Side-chain substitutions in a nanobody against DinB

The target was the bacterial damage-inducible protein DinB, or possibly one domain of it: MTTANVTTENFITPETLLKHWQGHRGLTRRVIEAFPEKDLFEYSIGGMRTFAQIAMEIVDLTGPGAKGLATGDWGSGNLPHLSGVGMPVTKASLLEIWDDTTEQLNNYLPQITDYQKEIKAFGMYPGTVLSSLLYFIDNEIHHRGQGYVYLRGLGIEPPAFWDRA

The starting binder was a nanobody (VHH): EVQLVESGGGLVQPGRSLTLSCAASGFTLIGILMGWYRQAPGKQRELVAAIWFFFKYYADSVKGRFTISRDNAKNSIYLQMNSLRPEDTALYYCAALVESADRYYWGQGTQVTVSS

Predicted structure:
């Protein structure tokens, strides 16, 4: 006797989704580490931003984004990628900011209780909690790909893209 | 084609106001980092104000006097400049970080001159 045809609503658990994003963040962190210090802040291709500037957009999206998804409060603080104020000037300080953002994600994502809730990300982008979260992950993956191209332009082999926890 | 067209510059007396406009075409403003920069003779270009979603930034030199805003229906941003000072004299540029190209696009600039 089967209970057949019952489809679970939870295709992916919150814990699995957090682990998935943190795996990507770990890989992006290794891309930051792989840049020579000067090039991290000065090198770009085609008039694009430096990878340090790109990484700070990811930070400014992830920290306030995680808070907003969990609490509805998207913050009012300084955003270095917007203002230039508080932009790191060393790899070490960028990595410290990156790691603080990792901790914010660990703090806020477990607080999310309804992934289907309709929201406006940053007060403007309509979607569900889930669709907005996936956008933040997709944004990081996209921009990490730019980092790969930059590293190869510098003659540096990037980390293997599949090698993430 | 991405284009940014500034308008609203001019010659004004100290203490007066101007509104700068920047009309964008070739992309939609929502979620785009946009800003106003200025460059005075002999100085480096500096960020004056920026907008990203509902976040706004102002340089310390203009806080309380300048207001950046966005009108999504007109695909435009504005800079309301009140209590203008001679030190605000500069060429003002609109800039946008367009996501599809991951690069800044710039207008040609509009001159603001604050003089008796």
């Amino acid at each position: 006797m089967t209970t057949a045809n019952v489809t679970t609503e939870n295709f992916i658990t919150p814990e699995t989704l957090l682990k998935h994003w943190q795996g990507h963040r770990g890989l992006t962190r290794r891309v930051i580490e792989a840049f020579p210090e000067k090039d991290l802040f000065e090198y770009s291709i085609g008039g694009m931003r430096t990878f340090a500037q790109i990484a700070m957009e990811i930070v400014d999206l992830t920290g306030p984004g995680a808070k907003g998804l969990a609490t509805g409060d998207w913050g009012s603080g300084n955003l270095p990628h917007l203002s230039g104020v508080g932009m790191p000037v060393t790899k070490a300080s960028l990595l410290e900011i990156w790691d603080d953002t990792t901790e914010q994600l660990n703090n806020y994502l477990p607080q999310i209780t309804d992934y289907q809730k309709e929201i406006k990300a940053f007060g403007m982008y309509p979607g569900t909690v889930l669709s907005s979260l996936l956008y933040f992950i997709d944004n990081e993956i996209h921009h990490r790909g730019q980092g790969y191209v930059y590293l190869r332009g510098l003659g540096i082999e990037p980390p293997a893209f599949w090698d993430r926890a | 084609e991405v284009q940014l067209v500034e308008s609203g510059g001019g010659l004004v007396q100290p203490g007066r106001s101007l509104t700068l406009s920047c009309a964008a075409s070739g992309f939609t403003l929502i979620g785009i980092l946009m800003g106003w920069y200025r460059q005075a003779p002999g100085k480096q270009r500096e960020l004056v104000a920026a907008i990203w979603f509902f976040f706004k930034y102002y340089a310390d030199s203009v806080k309380g006097r300048f207001t950046i805003s966005r009108d999504n229906a007109k695909n435009s941003i504005y800079l309301q400049m009140n209590s203008l000072r001679p030190e605000d004299t500069a060429l003002y540029y609109c800039a946008a970080l367009v996501e599809s190209a991951d690069r800044y696009y710039w207008g040609q600039g509009t001159q603001v001159t604050v003089s008796s």

Residues are numbered sequentially along each chain, without an antibody numbering scheme. The nanobody's CDR2 loop lay against a largely hydrophobic stretch of the target that included L61, W74, L79, L82 and F122. CDR1 reached target H81, L82, M124 and Y125, while CDR3 faced a more polar patch around target R49, E57 and Q146.

Each round altered the best design so far, called the incumbent. All structures and binding effects here came from computation rather than measurement.

Round 1 made I30L in CDR1, which was far superior by the score and became the incumbent. Leucine rested on target M124 and Y125 just as isoleucine had, so its own contacts did not explain the gain. New contacts in CDR2 may have contributed: binder F55 met target G77, binder K56 formed a backbone hydrogen bond with that glycine, and binder Y57 reached target N78.

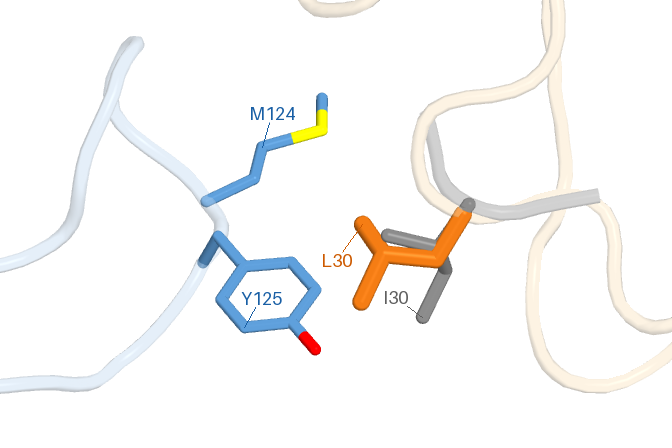
I30L beside target M124 and Y125, with the old side chain in gray, the new one in orange and target residues in blue. Only one of the repeated predictions is pictured each time, with dashes for its possible hydrogen bonds; the text follows the consensus of the predictions, so the two can differ.

Round 2 combined L30G, L33Y and K56T, and was predicted to weaken binding greatly. Binder L30 had touched target M124 and Y125, binder L33 had touched target H81 and L82, and binder K56 had made backbone hydrogen bonds to target G77 and N78. The variant could not be placed reliably on the target, and no single substitution could be blamed.

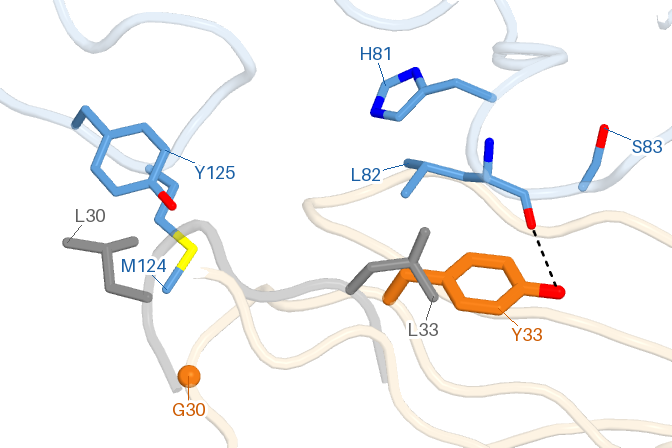
L33Y and L30G with target H81, L82, M124 and Y125.

In round 3, D102T in CDR3 proved far inferior by the score. The aspartate had formed a salt bridge with target R49, hydrogen-bonded to that residue's backbone and to target Q146, and leaned on target M48. No dependable model of the new complex emerged. Threonine is neutral, so the missing salt bridge was a likely cause.

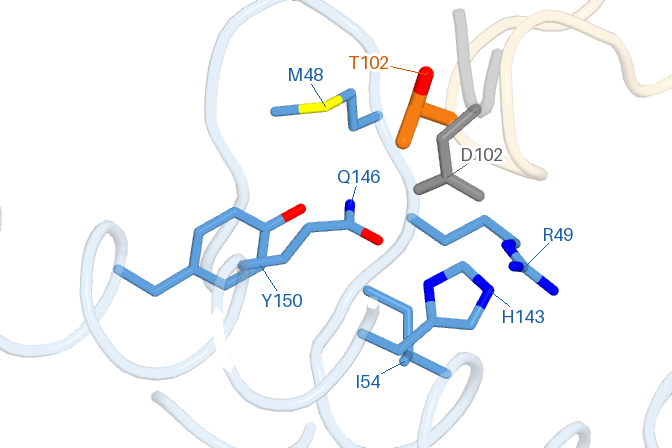
D102T, laid onto the earlier design's pose, near target M48, R49 and Q146.

Round 4 tried F54I in CDR2, which was predicted to strengthen binding and was carried forward. Phenylalanine had contacted target G123 and M124, whereas isoleucine met target W74, F122 and M124. Neighbouring binder F55 also gained target L82. The compact, branched side chain may have fitted better against the two aromatic rings.

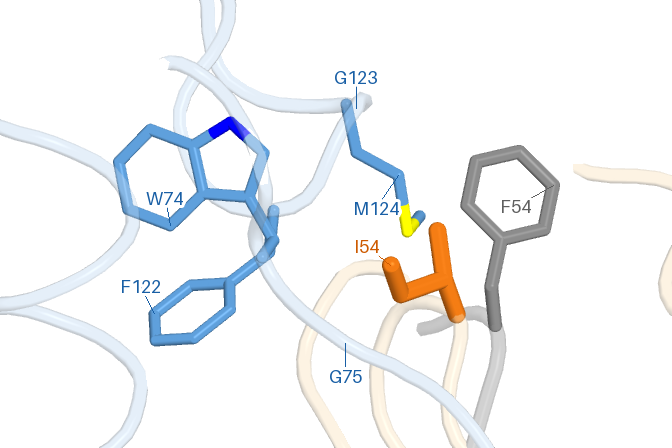
F54I among target W74, F122, G123 and M124.

L97Y, in round 5, came out far inferior by the score. This CDR3 leucine had rested against target R49, the partner of binder D102. A bulkier ring might have disturbed that arrangement, but the variant's placement was too uncertain to tell.

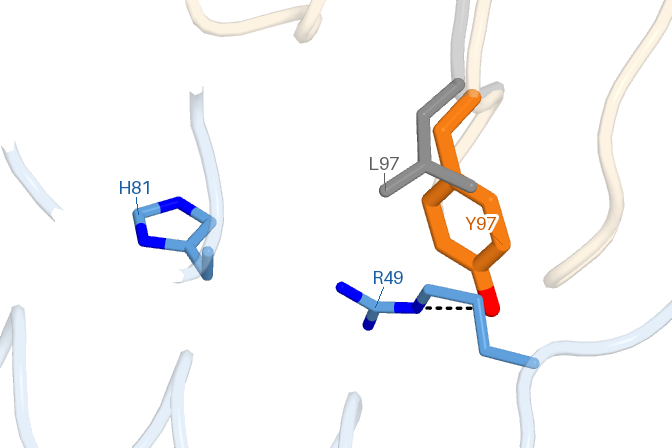
L97Y next to target R49 and H81.

Round 6 brought together G31V, Y57L and E99H, and predicted binding weakened sharply. Binder G31 had only grazed target Y125, while binder Y57 had covered target N78, L82, S83 and V85. Binder E99 had sat near the like charge of target E57. Any relief from removing that repulsion did not rescue the combination, and without a credible complex the cause stayed unresolved.

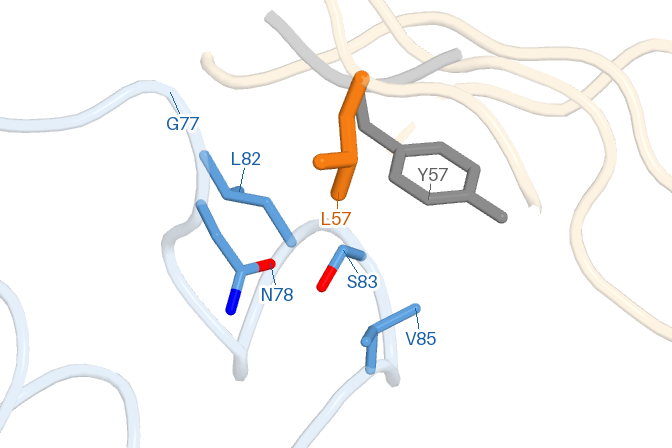
Y57L with target N78, L82, S83 and V85.

Round 7 introduced L29V, L30I and F53L, a set that was superior by the score and became the incumbent. Binder position 29 had no stable contact before or after. Restoring isoleucine at binder position 30 kept target M124 but gave up packing and a hydrogen bond with target Y125. Binder L53 kept target F122 and M124 while losing L61 and Y125. These losses did not explain the improvement. Given round 1, the other substitutions may have offset a cost of L30I or changed what that position preferred.

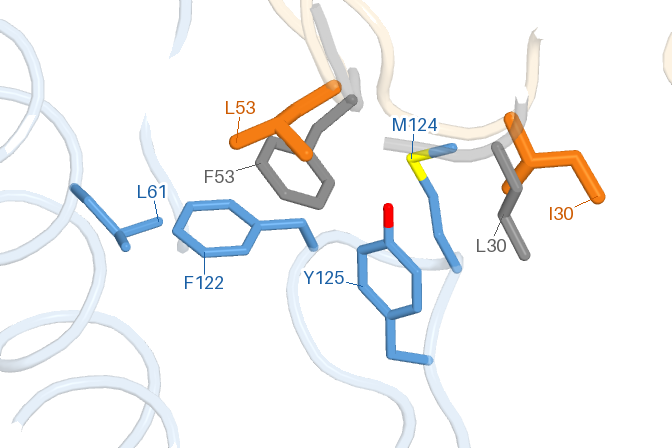
F53L and L30I near target L61, F122, M124 and Y125.

With F55L in round 8, binding was predicted to weaken substantially. The CDR2 phenylalanine had spanned target P64, G75, S76, L79 and F122, and leucine no longer reached P64 or G75. Contacts of binder W52 and I54 shifted too. A broad aromatic ring seemed to fill this space between helix and loops better than a smaller aliphatic group.

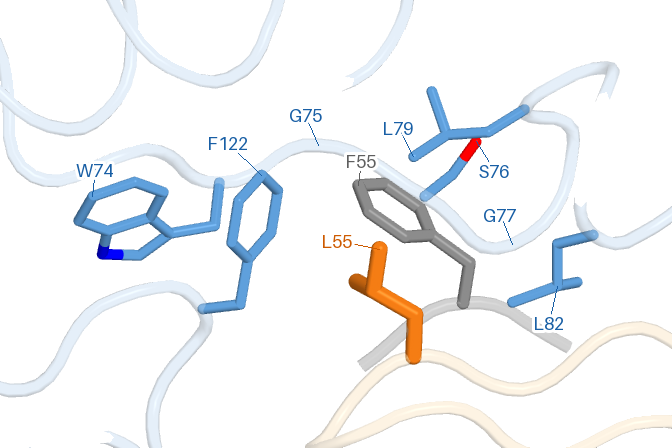
F55L among target G75, S76, L79 and F122.

Round 9 tested G31V, W52Y and D102G, together far inferior by the score. Binder G31 had made only glancing contact, but binder W52 had lain against target D60, L61, L79 and H81, and binder D102 had held target R49 and Q146. The variant had no trustworthy bound position. Losing the aspartate could have been enough, as round 3 suggested, so the effect of W52Y itself remained unknown.

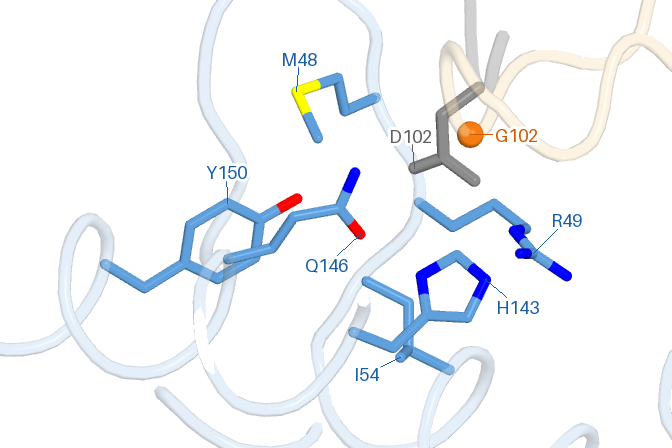
D102G with target M48, R49 and Q146.

In round 10, L97E, D102I and R103H were predicted to weaken binding severely. Binder L97 and D102 had both engaged target R49, while binder R103 had brushed target G46, G47 and M48. The new contacts could not be modelled reliably. An acid at position 97 apparently could not stand in for the one removed from 102, at least in this combination.

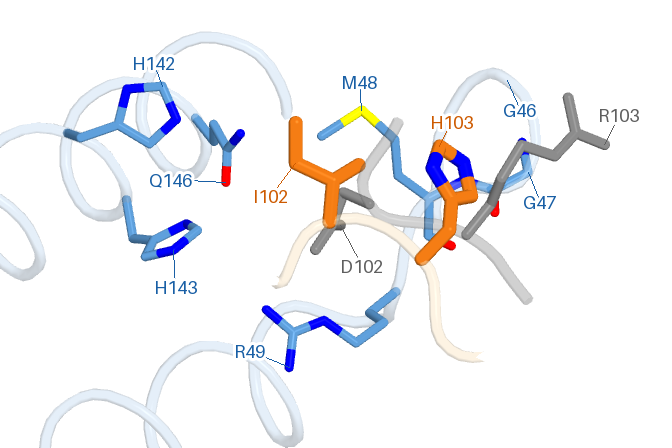
D102I and R103H near target G46, G47, M48, R49 and Q146.

Round 11 applied L97Y to the newer incumbent, and it was again far inferior by the score. This time the contacts could be read. Tyrosine touched target R49 as leucine had, but binder D102 lost its hydrogen bonds to that arginine's backbone, and binder L33 lost target H81. The ring appeared to keep its own contact at its neighbours' expense.

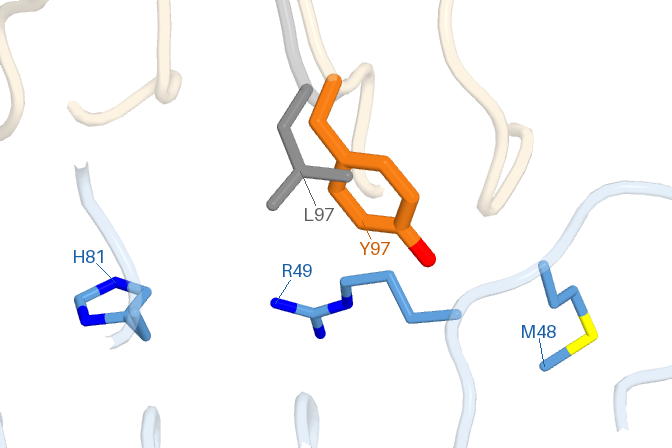
L97Y beside target M48, R49 and H81.

Round 12 joined I32N, L33Y and K56T, with a large predicted weakening of binding. Binder position 32 made no lasting target contact in either form, and position 56 stayed at the fringe. Binder Y33 kept target L82 and hydrogen-bonded to its backbone, but lost target H81. The contacts gave no clear explanation for so large a drop.

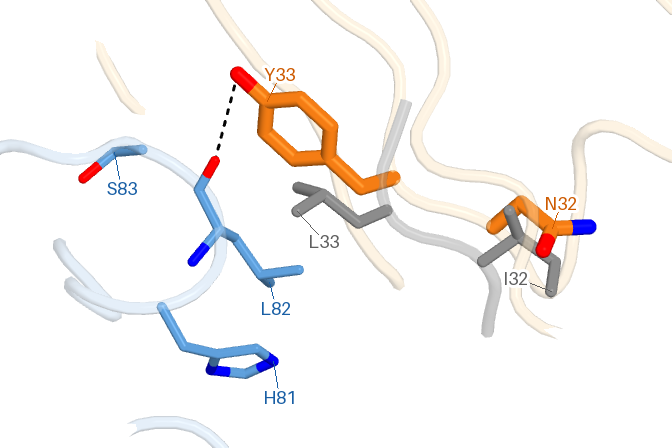
L33Y and I32N with target H81, L82 and S83.

The round 13 variant, carrying I54L, F55L and R103H, was inferior by the score, and by a wide margin. Binder I54 had sat against target W74 and F122, with binder F55 filling the adjacent space and binder R103 skimming the target loop around G47. No reliable complex was obtained. F55L had been costly alone, making it a plausible contributor.

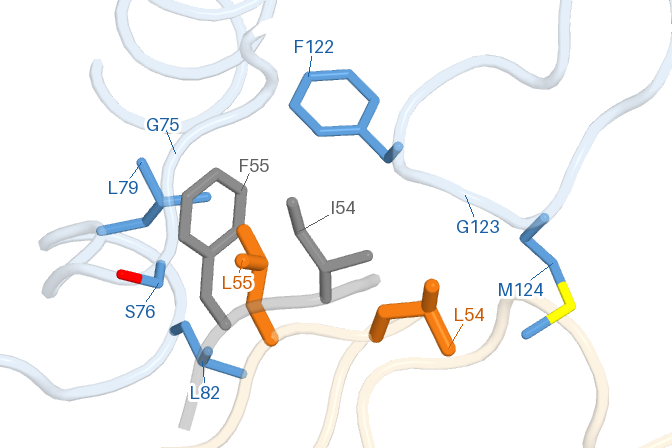
F55L and I54L near target G75, S76, L79 and F122.

Round 14 made L97T, which was predicted to weaken binding considerably. Threonine still touched target R49, yet binder D102 lost a hydrogen bond to that residue's backbone. New contacts elsewhere with target Y125 and G77 did not compensate. Since both a larger and a smaller residue disturbed D102, leucine's shape may have helped align the aspartate and arginine.

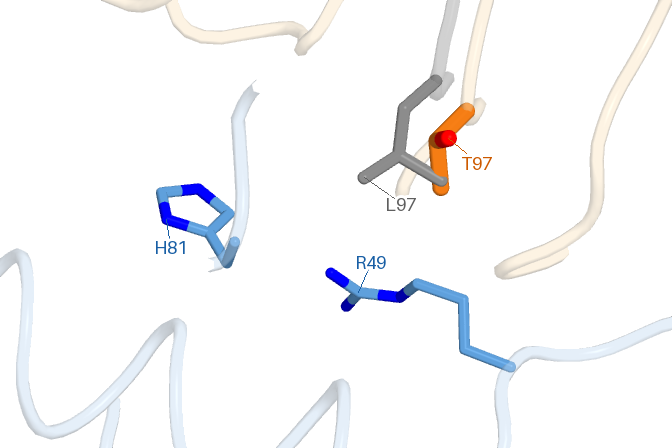
L97T next to target R49 and H81.

F55M followed in round 15 and was far inferior by the score. Methionine retained most of the ring's partners and added target G77, but missed target P64, while binder W52 lost target D60. Both losses had also accompanied F55L, suggesting that this position depended on the ring's shape as well as its hydrophobicity.

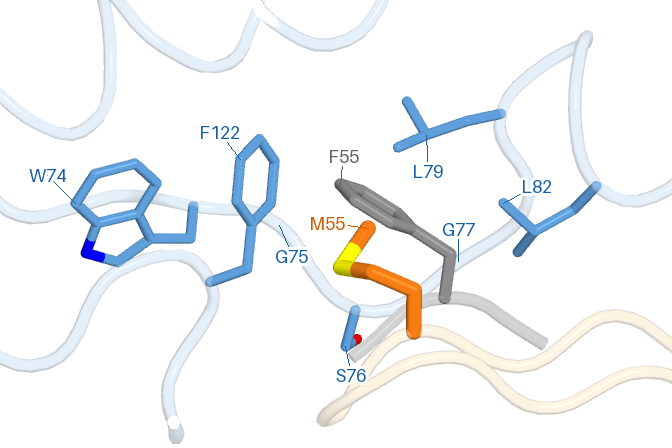
F55M among target G75, S76, G77, L79 and F122.

Round 16 tried I54M, which left predicted binding essentially unchanged, so the incumbent stayed. Methionine met target W74 and F122 just as isoleucine had. Elsewhere, binder Y104 gained target R49, while binder L53 and Y57 lost target M124 and N78, respectively. Either nonaromatic hydrophobic side chain seemed to suit position 54.

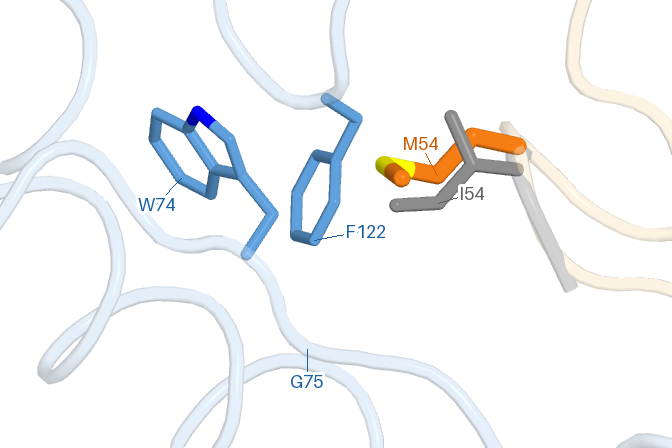
I54M beside target W74, G75 and F122.

The best design overall came from round 7 and was far superior to the start by the score. It carried L29V, F53L and F54I, with position 30 back at isoleucine: EVQLVESGGGLVQPGRSLTLSCAASGFTVIGILMGWYRQAPGKQRELVAAIWLIFKYYADSVKGRFTISRDNAKNSIYLQMNSLRPEDTALYYCAALVESADRYYWGQGTQVTVSS

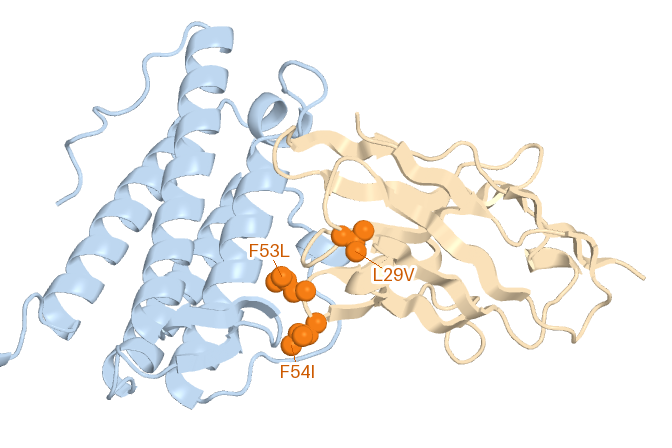
The whole final complex, with the target in pale blue, the binder in pale orange and side chains that differ from the start as orange spheres.

Against DinB, the predictions favored a polar anchor in CDR3 and a closely fitted hydrophobic surface in CDR2. The anchor was aspartate at binder position 102, engaging target R49 and Q146, with leucine at binder position 97 alongside. In CDR2 they favored phenylalanine at 55, reaching target P64, and isoleucine or methionine at 54 against target W74 and F122. Leucine at binder position 53 was supported only as part of a combination. Binder L33, W52 and Y57 covered the target surface around H81 and L82, though none was tested alone. Binder position 30 met target M124 with a branched hydrophobic residue, and leucine won the only isolated comparison there.

The changes to avoid, by these predictions, were removing the acid at binder position 102, putting tyrosine or threonine at 97, and trading the ring at 55 for leucine or methionine.